# Side-chain changes in a minibinder against a Halomonadaceae acyl carrier protein

The site on this acyl carrier protein from Halomonadaceae mixes exposed hydrophobic side chains with serines and acidic residues. The chemical problem is to cover the nonpolar surface without stripping water from nearby polar groups and leaving them unpaired. All structures and binding outcomes here are computed predictions, not experimental measurements.

Target sequence: MNEIKSILINMFEMEEDSISENKTLEELGLDSISIVELQSGLEATLGLPSESLSLMSEMTLEDIENSIERLKNDK

Starting binder, a helical design of 89 residues: SPSPSEEEREREIEFIREAFRDLLRRIEEIRAGGGVSEELLERKYAEIAELLREIEEDPDVDVREAREALRAALQTVRALRAAAKAALQ

The predicted pose of the binder on its target:
């Protein structure tokens, strides 16, 4: 979770107070291109395979965290 | 289960389609700003539009491959934007 928030703050210059774990990426204000960039950044930072996260507009940060944990456990 | 995973696949394909449409729109914005040749912009627009058409028309499209194509298309558009910025300096 902290890595996701850190990327949102640093890459997209989001205010920490605007980041709610229950809001979707769309509700946080990310467009489709920004979501592709967020996915690329997360995969690189976390050492995940390219295109393994499959982020979408309706996912919340909690959904993303669950997806990350699922990928780490699939080995 | 075909229903939940088919719904998730459909949502993911729709997201990918919208992202490709956004990339095409960004090429038009770069065209309006100037600094990149019309021929290069038309070629890249056509390439990305063809990828979008293939994804729209193929019911068996591999979602992972489509996302990889989208990432590559994003890098192409970023390069066009960088070239446009360099031309204006």
């Amino acid at each position: 979770m902290n890595e996701i928030k850190s990327i949102l703050i640093n890459m997209f210059e989001m205010e920490e107070d605007s980041i709610s774990e229950n809001k979707t990426l769309e509700e946080l204000g990310l467009d489709s291109i920004s979501i592709v960039e967020l996915q690329s950044g997360l995969e690189a930072t976390l050492g995940l395979p390219s295109e393994s996260l499959s982020l979408m507009s309706e996912m919340t940060l909690e959904d993303i965290e669950n997806s990350i944990e699922r990928l780490k456990n699939d080995k | 289960s075909p229903s939940p995973s088919e719904e998730e696949r459909e949502r993911e394909i729709e997201f990918i389609r919208e992202a490709f449409r956004d990339l095409l729109r960004r090429i038009e914005e770069i065209r309006a700003g100037g600094g990149v040749s019309e021929e290069l912009l038309e070629r890249k627009y056509a390439e990305i539009a063809e990828l979008l058409r293939e994804i729209e028309e193929d019911p068996d499209v591999d979602v992972r491959e489509a996302r990889e194509a989208l990432r590559a298309a994003l890098q192409t558009v970023r390069a066009l934007r960088a070239a446009a910025k360099a031309a204006l300096q």

Each candidate is made from, and compared with, the baseline, meaning the best design so far. Mutations are always in the binder, and target residues are identified as such.

(1) D22A, in helix 1, is predicted to leave binding about the same. Asp22 rests against target Ile33, and alanine keeps that contact, which suggests that the carboxylate adds little in this setting. The starting design remains the baseline.

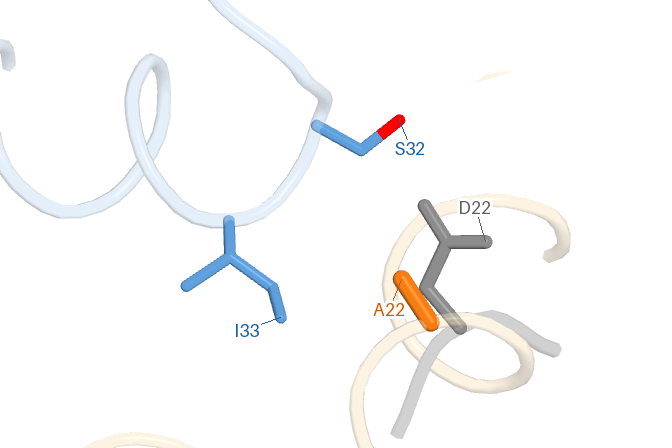
D22A beside target Ser32 and Ile33, with the old side chain in gray, the new one in orange and target residues in blue. Throughout, dashed lines are the polar contacts of just the one model drawn; a bond that most other predictions lack is treated as absent in the text.

(2) E68V, in helix 3, is expected to help. Both side chains only graze target Glu51, while binder Arg78 gains a contact with target Glu37. The benefit may come from removing a negative charge near an acidic surface. E68V is carried forward.

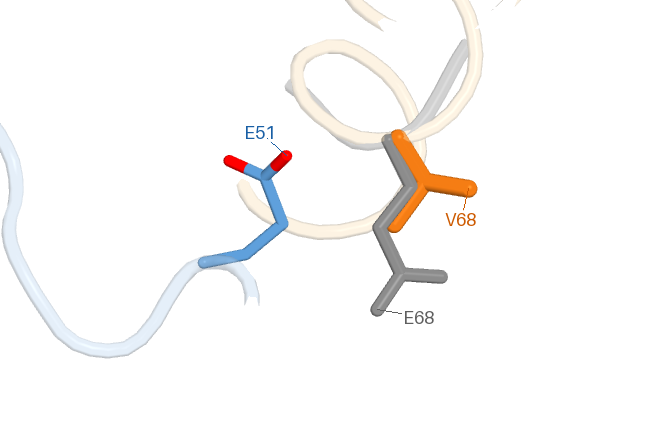
E68V beside target Glu51.

(3) E12I in helix 1 and V68K in helix 3 are together predicted to diminish binding sharply. In the baseline, Glu12 hydrogen-bonds to target Ser54 and lies against target Met56, and Val68 brushes target Glu51. The candidate cannot be placed reliably on the target, so its contacts are unknown. Isoleucine cannot make that side-chain hydrogen bond, but neither mutation is tested alone. Both are dropped.

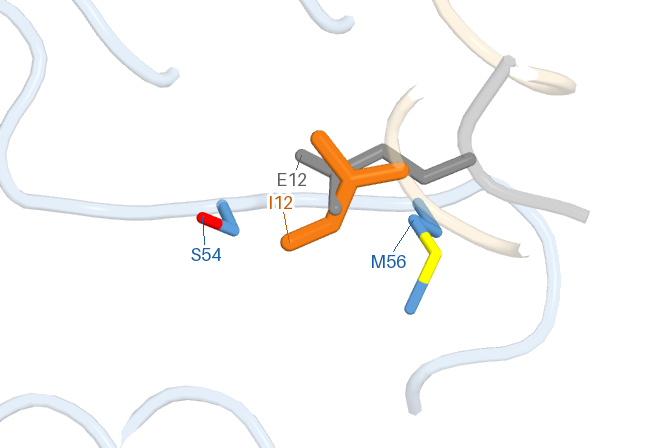
E12I with target Ser54 and Met56.

(4) With L23A in helix 1 and L70V in helix 3, the candidate is expected to be a stronger binder. Ala23 retains only a trace of leucine's contact with target Ile33, and Val70 still meets target Val36. Binder Ala19 now reaches target Ile33, and Asp22 touches target Asp31 and hydrogen-bonds to the backbone of target Ser32. Meanwhile, Glu12 loses its bond to target Ser54, and Arg26 its contact with target Ile33. The smaller side chains may let helix 1 settle into a better fit, although their contributions cannot be separated. Both are kept.

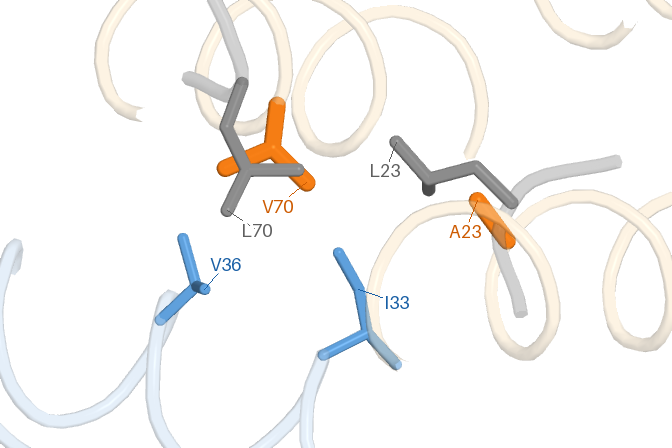
L23A and L70V with target Ile33 and Val36.

(5) R78L, in helix 3, is predicted to boost binding. Arg78 forms a salt bridge with target Glu37, which leucine scarcely reaches. The contacts do not explain why giving up this charge pair is favorable. R78L joins the baseline.

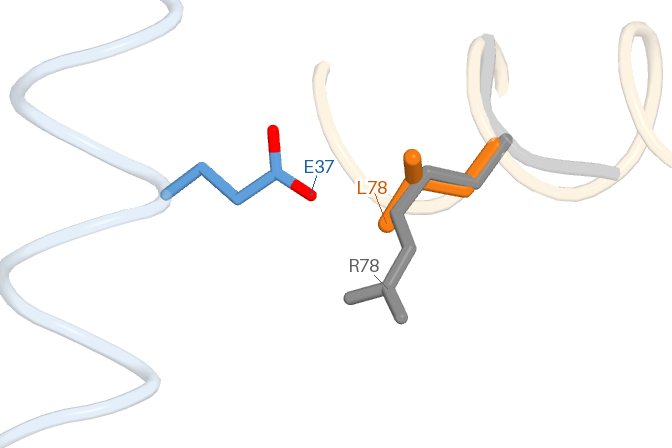
R78L beside target Glu37.

(6) E38D in helix 2, combined with A83R in helix 3, is expected to hurt. Neither position has a persistent target contact before or after. An indirect cause, such as aspartate's lower helix propensity, is possible but untested. The baseline stands.

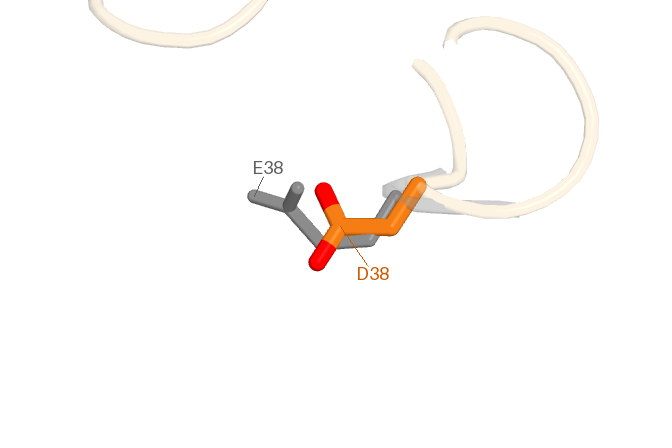
E38D, with no target residue near enough to draw.

(7) I16V in helix 1 and R64Y in helix 3 are together expected to help. Position 16 makes no lasting target contact in either form. Arg64 also makes none, but Tyr64 lies against target Glu51. The ring's added contact is a plausible cause, though an effect of Val16 within the binder cannot be excluded. Both mutations are carried forward.

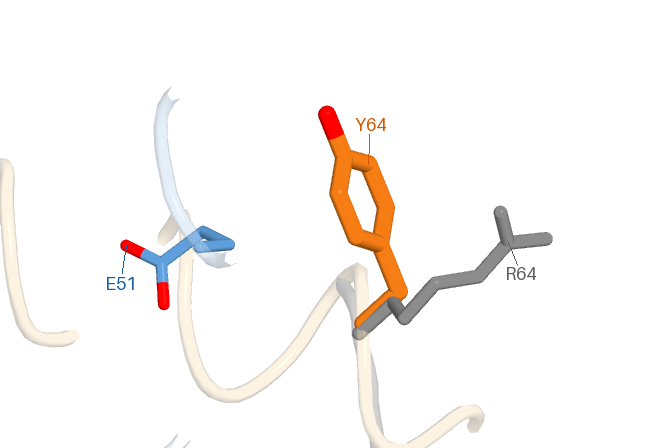
R64Y beside target Glu51.

(8) The candidate carrying E18S in helix 1 and R67H in helix 3 is expected to be a much weaker binder. Ser18 turns a glancing contact with target Ser32 into a hydrogen bond. Arg67, however, hydrogen-bonds to target Gln39 and the backbone of target Leu55 and leans on target Ser54, whereas His67 meets only target Glu51. Also lost are the links from Arg11 to target Glu58, Glu12 to target Met56 and Arg71 to target Ser40. Histidine probably lacks the reach to replace arginine here, though it is not tested alone. Neither mutation is kept.

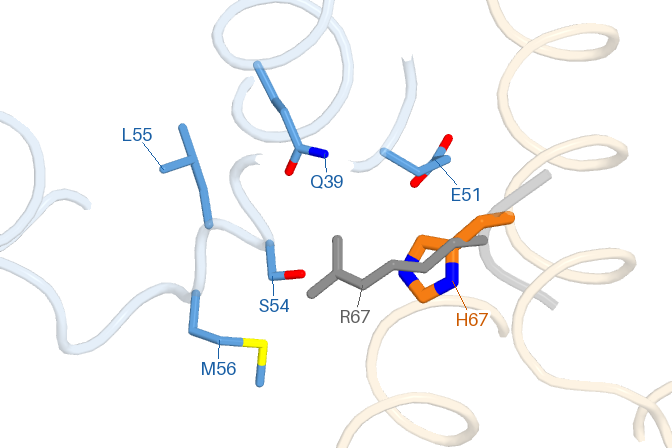
R67H with target Gln39, Glu51, Ser54, Leu55 and Met56.

(9) R81K, in helix 3, is expected to make little difference. The positive charge is conserved, and neither side chain engages the target consistently. The baseline retains Arg81.

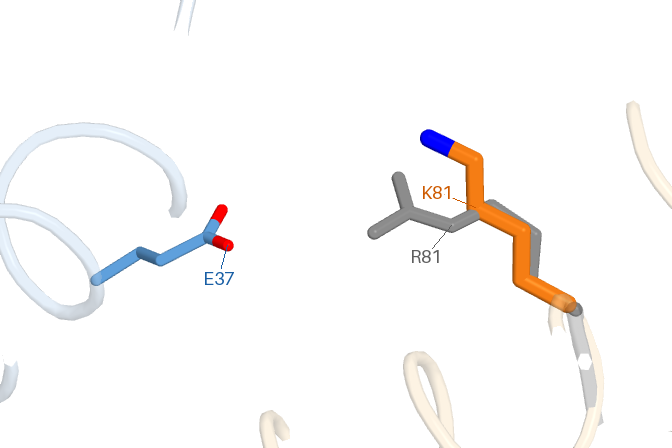
R81K with target Glu37.

(10) R71S, in helix 3, leaves predicted binding essentially unchanged. Arg71 forms salt bridges with target Glu43 and Glu51, hydrogen-bonds to target Ser40 and touches target Ser50. Serine offers only a hydrogen bond to target Glu51, and Arg11 also loses its salt bridge with target Glu58. These charge pairs may barely repay the cost of displacing water. Arg71 stays.

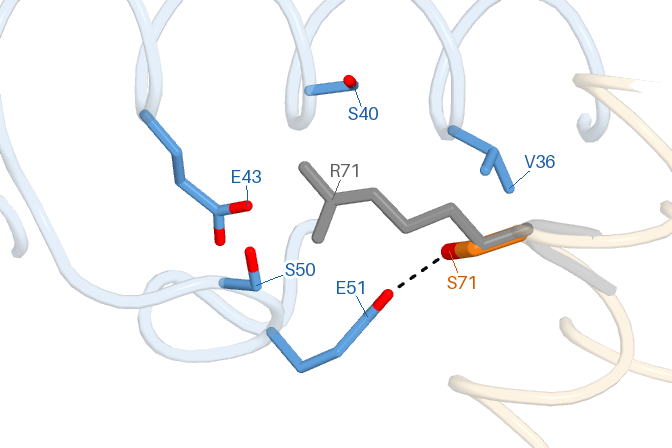
R71S with target Val36, Ser40, Glu43, Ser50 and Glu51.

(11) F15I, in helix 1, is predicted to diminish binding greatly. Phe15 nestles among target Ser32, Ile35, Val36 and Met56, and with isoleucine no dependable bound arrangement emerges. Hydrophobicity alone appears insufficient, perhaps because a shorter, branched side chain cannot span the patch as the ring does. Phe15 is retained.

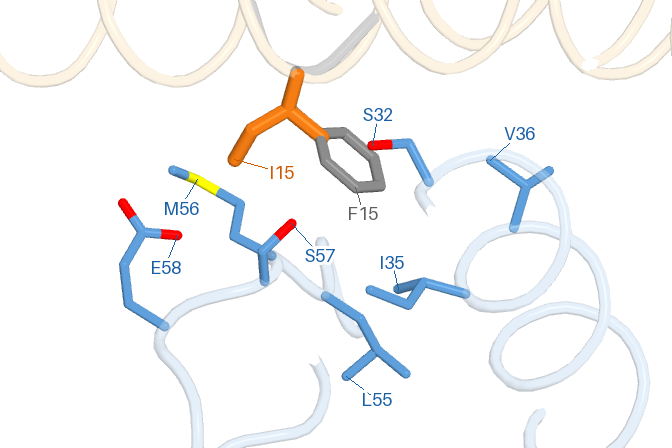
F15I overlaid on the baseline pose, near target Ser32, Ile35, Val36 and Met56.

(12) F15V in helix 1, paired with the reversion V70L in helix 3, is expected to hurt severely. Phe15 and Val70 both touch target Val36 in the baseline, but the candidate's placement is too uncertain to assign contacts. Given candidate 11, loss of the ring is the likely main cause, although Leu70 may contribute. Both are discarded.

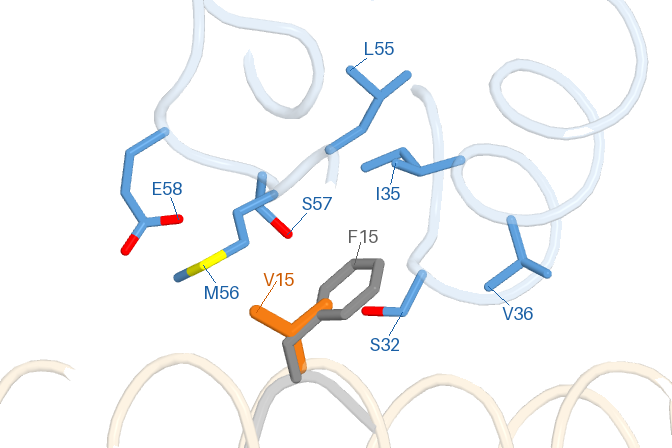
F15V overlaid on the baseline pose, near target Ser32, Ile35, Val36 and Met56.

(13) With D22S in helix 1, the design is expected to be a weaker binder. Asp22 now hydrogen-bonds to the backbone of target Ser32 and Ile33, despite the like charge of target Asp31 nearby. Serine still touches target Asp31 and Ile33 but keeps only the backbone bond to the latter, and Ala19 loses contact with target Ile33. Asp22 lacks these bonds in the starting design, which may be why alanine is tolerated in candidate 1. The baseline is unchanged.

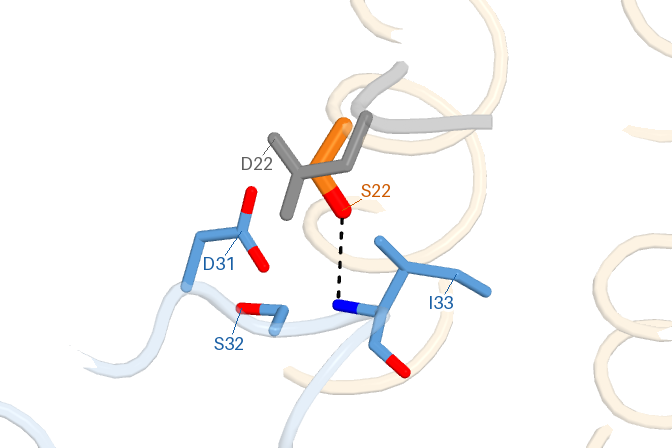
D22S with target Asp31, Ser32 and Ile33.

(14) D22E in helix 1 and V70L in helix 3 are jointly predicted to diminish binding. Glu22 still touches target Asp31 and Ile33, keeping the charge repulsion while losing the backbone hydrogen bonds. Leu70, like valine, meets target Val36. New contacts from Arg67 to target Glu51 and from Arg71 to target Ser50 do not compensate. Glutamate may be too long for the backbone site, but its effect is not separated from that of Leu70. Neither is adopted.

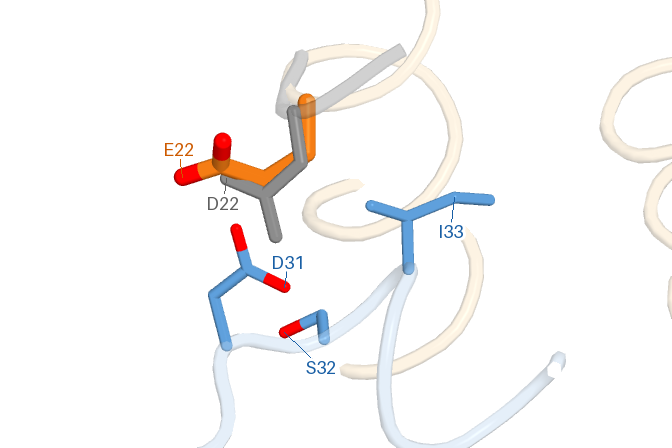
D22E with target Asp31, Ser32 and Ile33.

(15) R11L and R26M, both in helix 1, are expected to hurt greatly. Arg11 pairs with target Glu58, while Arg26 pairs with target Asp31, touches target Ile33 and hydrogen-bonds to target Ser34. The candidate yields no trustworthy complex. Losing two positive charges facing an acidic site is a reasonable explanation. The Arg11 bridge disappears without net cost in candidate 10, which points tentatively to Arg26 or to the combined loss. Both arginines stay.

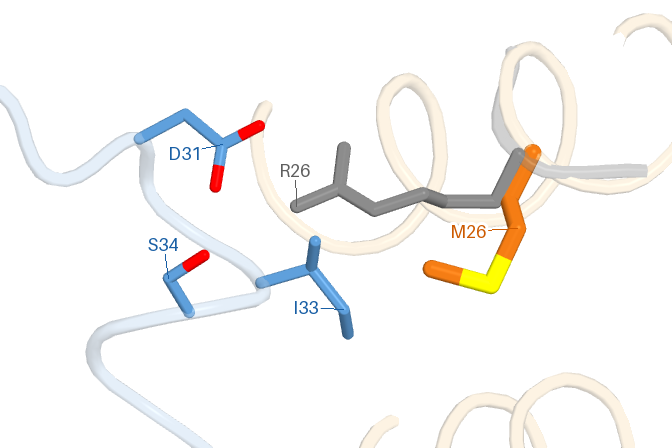
R26M overlaid on the baseline pose, with target Asp31, Ile33 and Ser34.

(16) A72G, in helix 3, is expected neither to help nor to hurt. Glycine can loosen a helix, but no penalty is evident at this position, which has no sustained target contact in either form. Ala72 is kept.

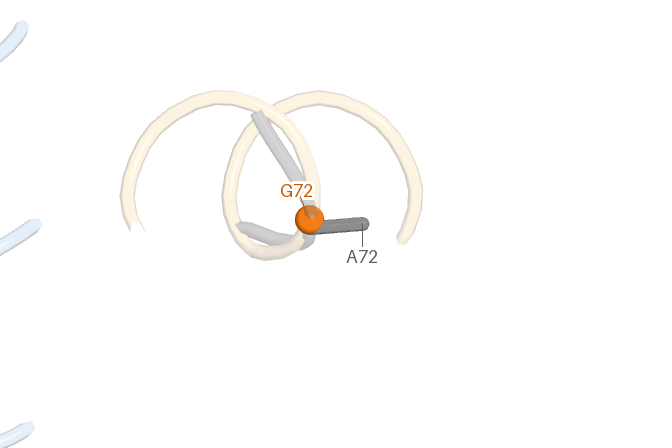
A72G, with no target residue near enough to draw.

(17) A19L, in helix 1, is predicted to diminish binding drastically. Ala19 sits against target Ser32 and Ile33, and the leucine variant has no well-defined position on the target. The gap probably accommodates a methyl group but not leucine's bulk. The mutation is dropped.

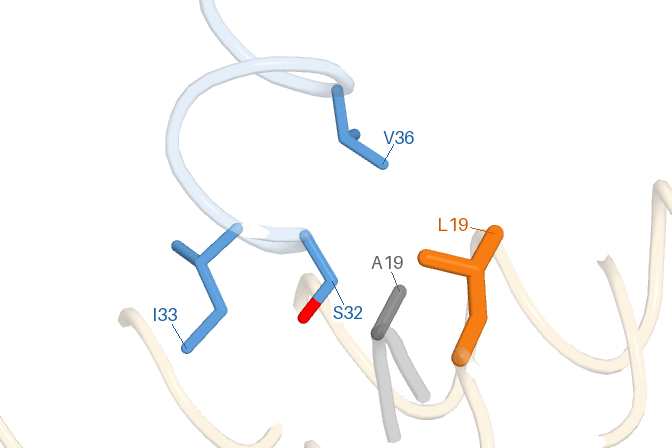
A19L with target Ser32, Ile33 and Val36.

The best design overall is candidate 7, which carries I16V, L23A, R64Y, E68V, L70V and R78L. It is expected to be a much stronger binder than the starting design, and its interface is predicted with confidence.

Final sequence: SPSPSEEEREREIEFVREAFRDALRRIEEIRAGGGVSEELLERKYAEIAELLREIEEDPDVDVYEARVAVRAALQTVLALRAAAKAALQ

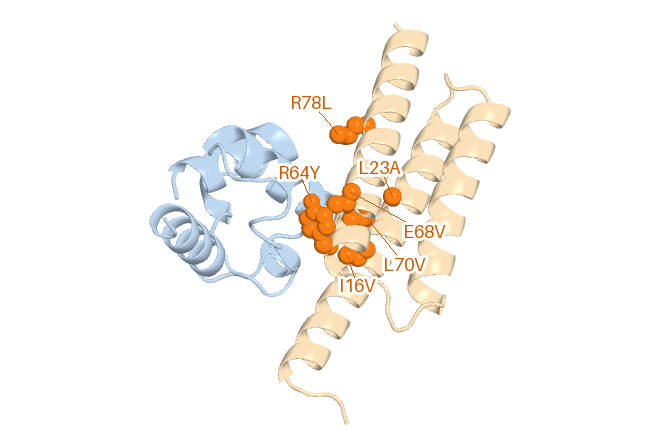
The final complex, with the target in pale blue, the binder in pale orange and side chains that differ from the start as orange spheres.

The predictions favor a close nonpolar fit over target Ile33, Ile35, Val36 and Met56. On helix 1, this calls for the aromatic ring of Phe15 and the small side chain of Ala19. The compact pair Ala23 and Val70 is preferred to two leucines, and Glu12 and Leu74 complete the cover. Around this patch, the predictions favor aspartate at binder position 22 to bond with the target backbone. They also favor arginines at 11, 26 and 67, facing target Glu58, Asp31 and Gln39 respectively, and tyrosine at 64, though that evidence comes from paired mutations.

Not every salt bridge is predicted to pay: binder position 71 tolerates serine, and 78 does better with leucine. Position 68, near target Glu51, prefers valine to glutamate. The changes the predictions disfavor are a branched aliphatic residue at 15, added bulk at 19, loss of the backbone bonds at 22, a shorter side chain at 67, and removal of the positive charges at 11 and 26 together.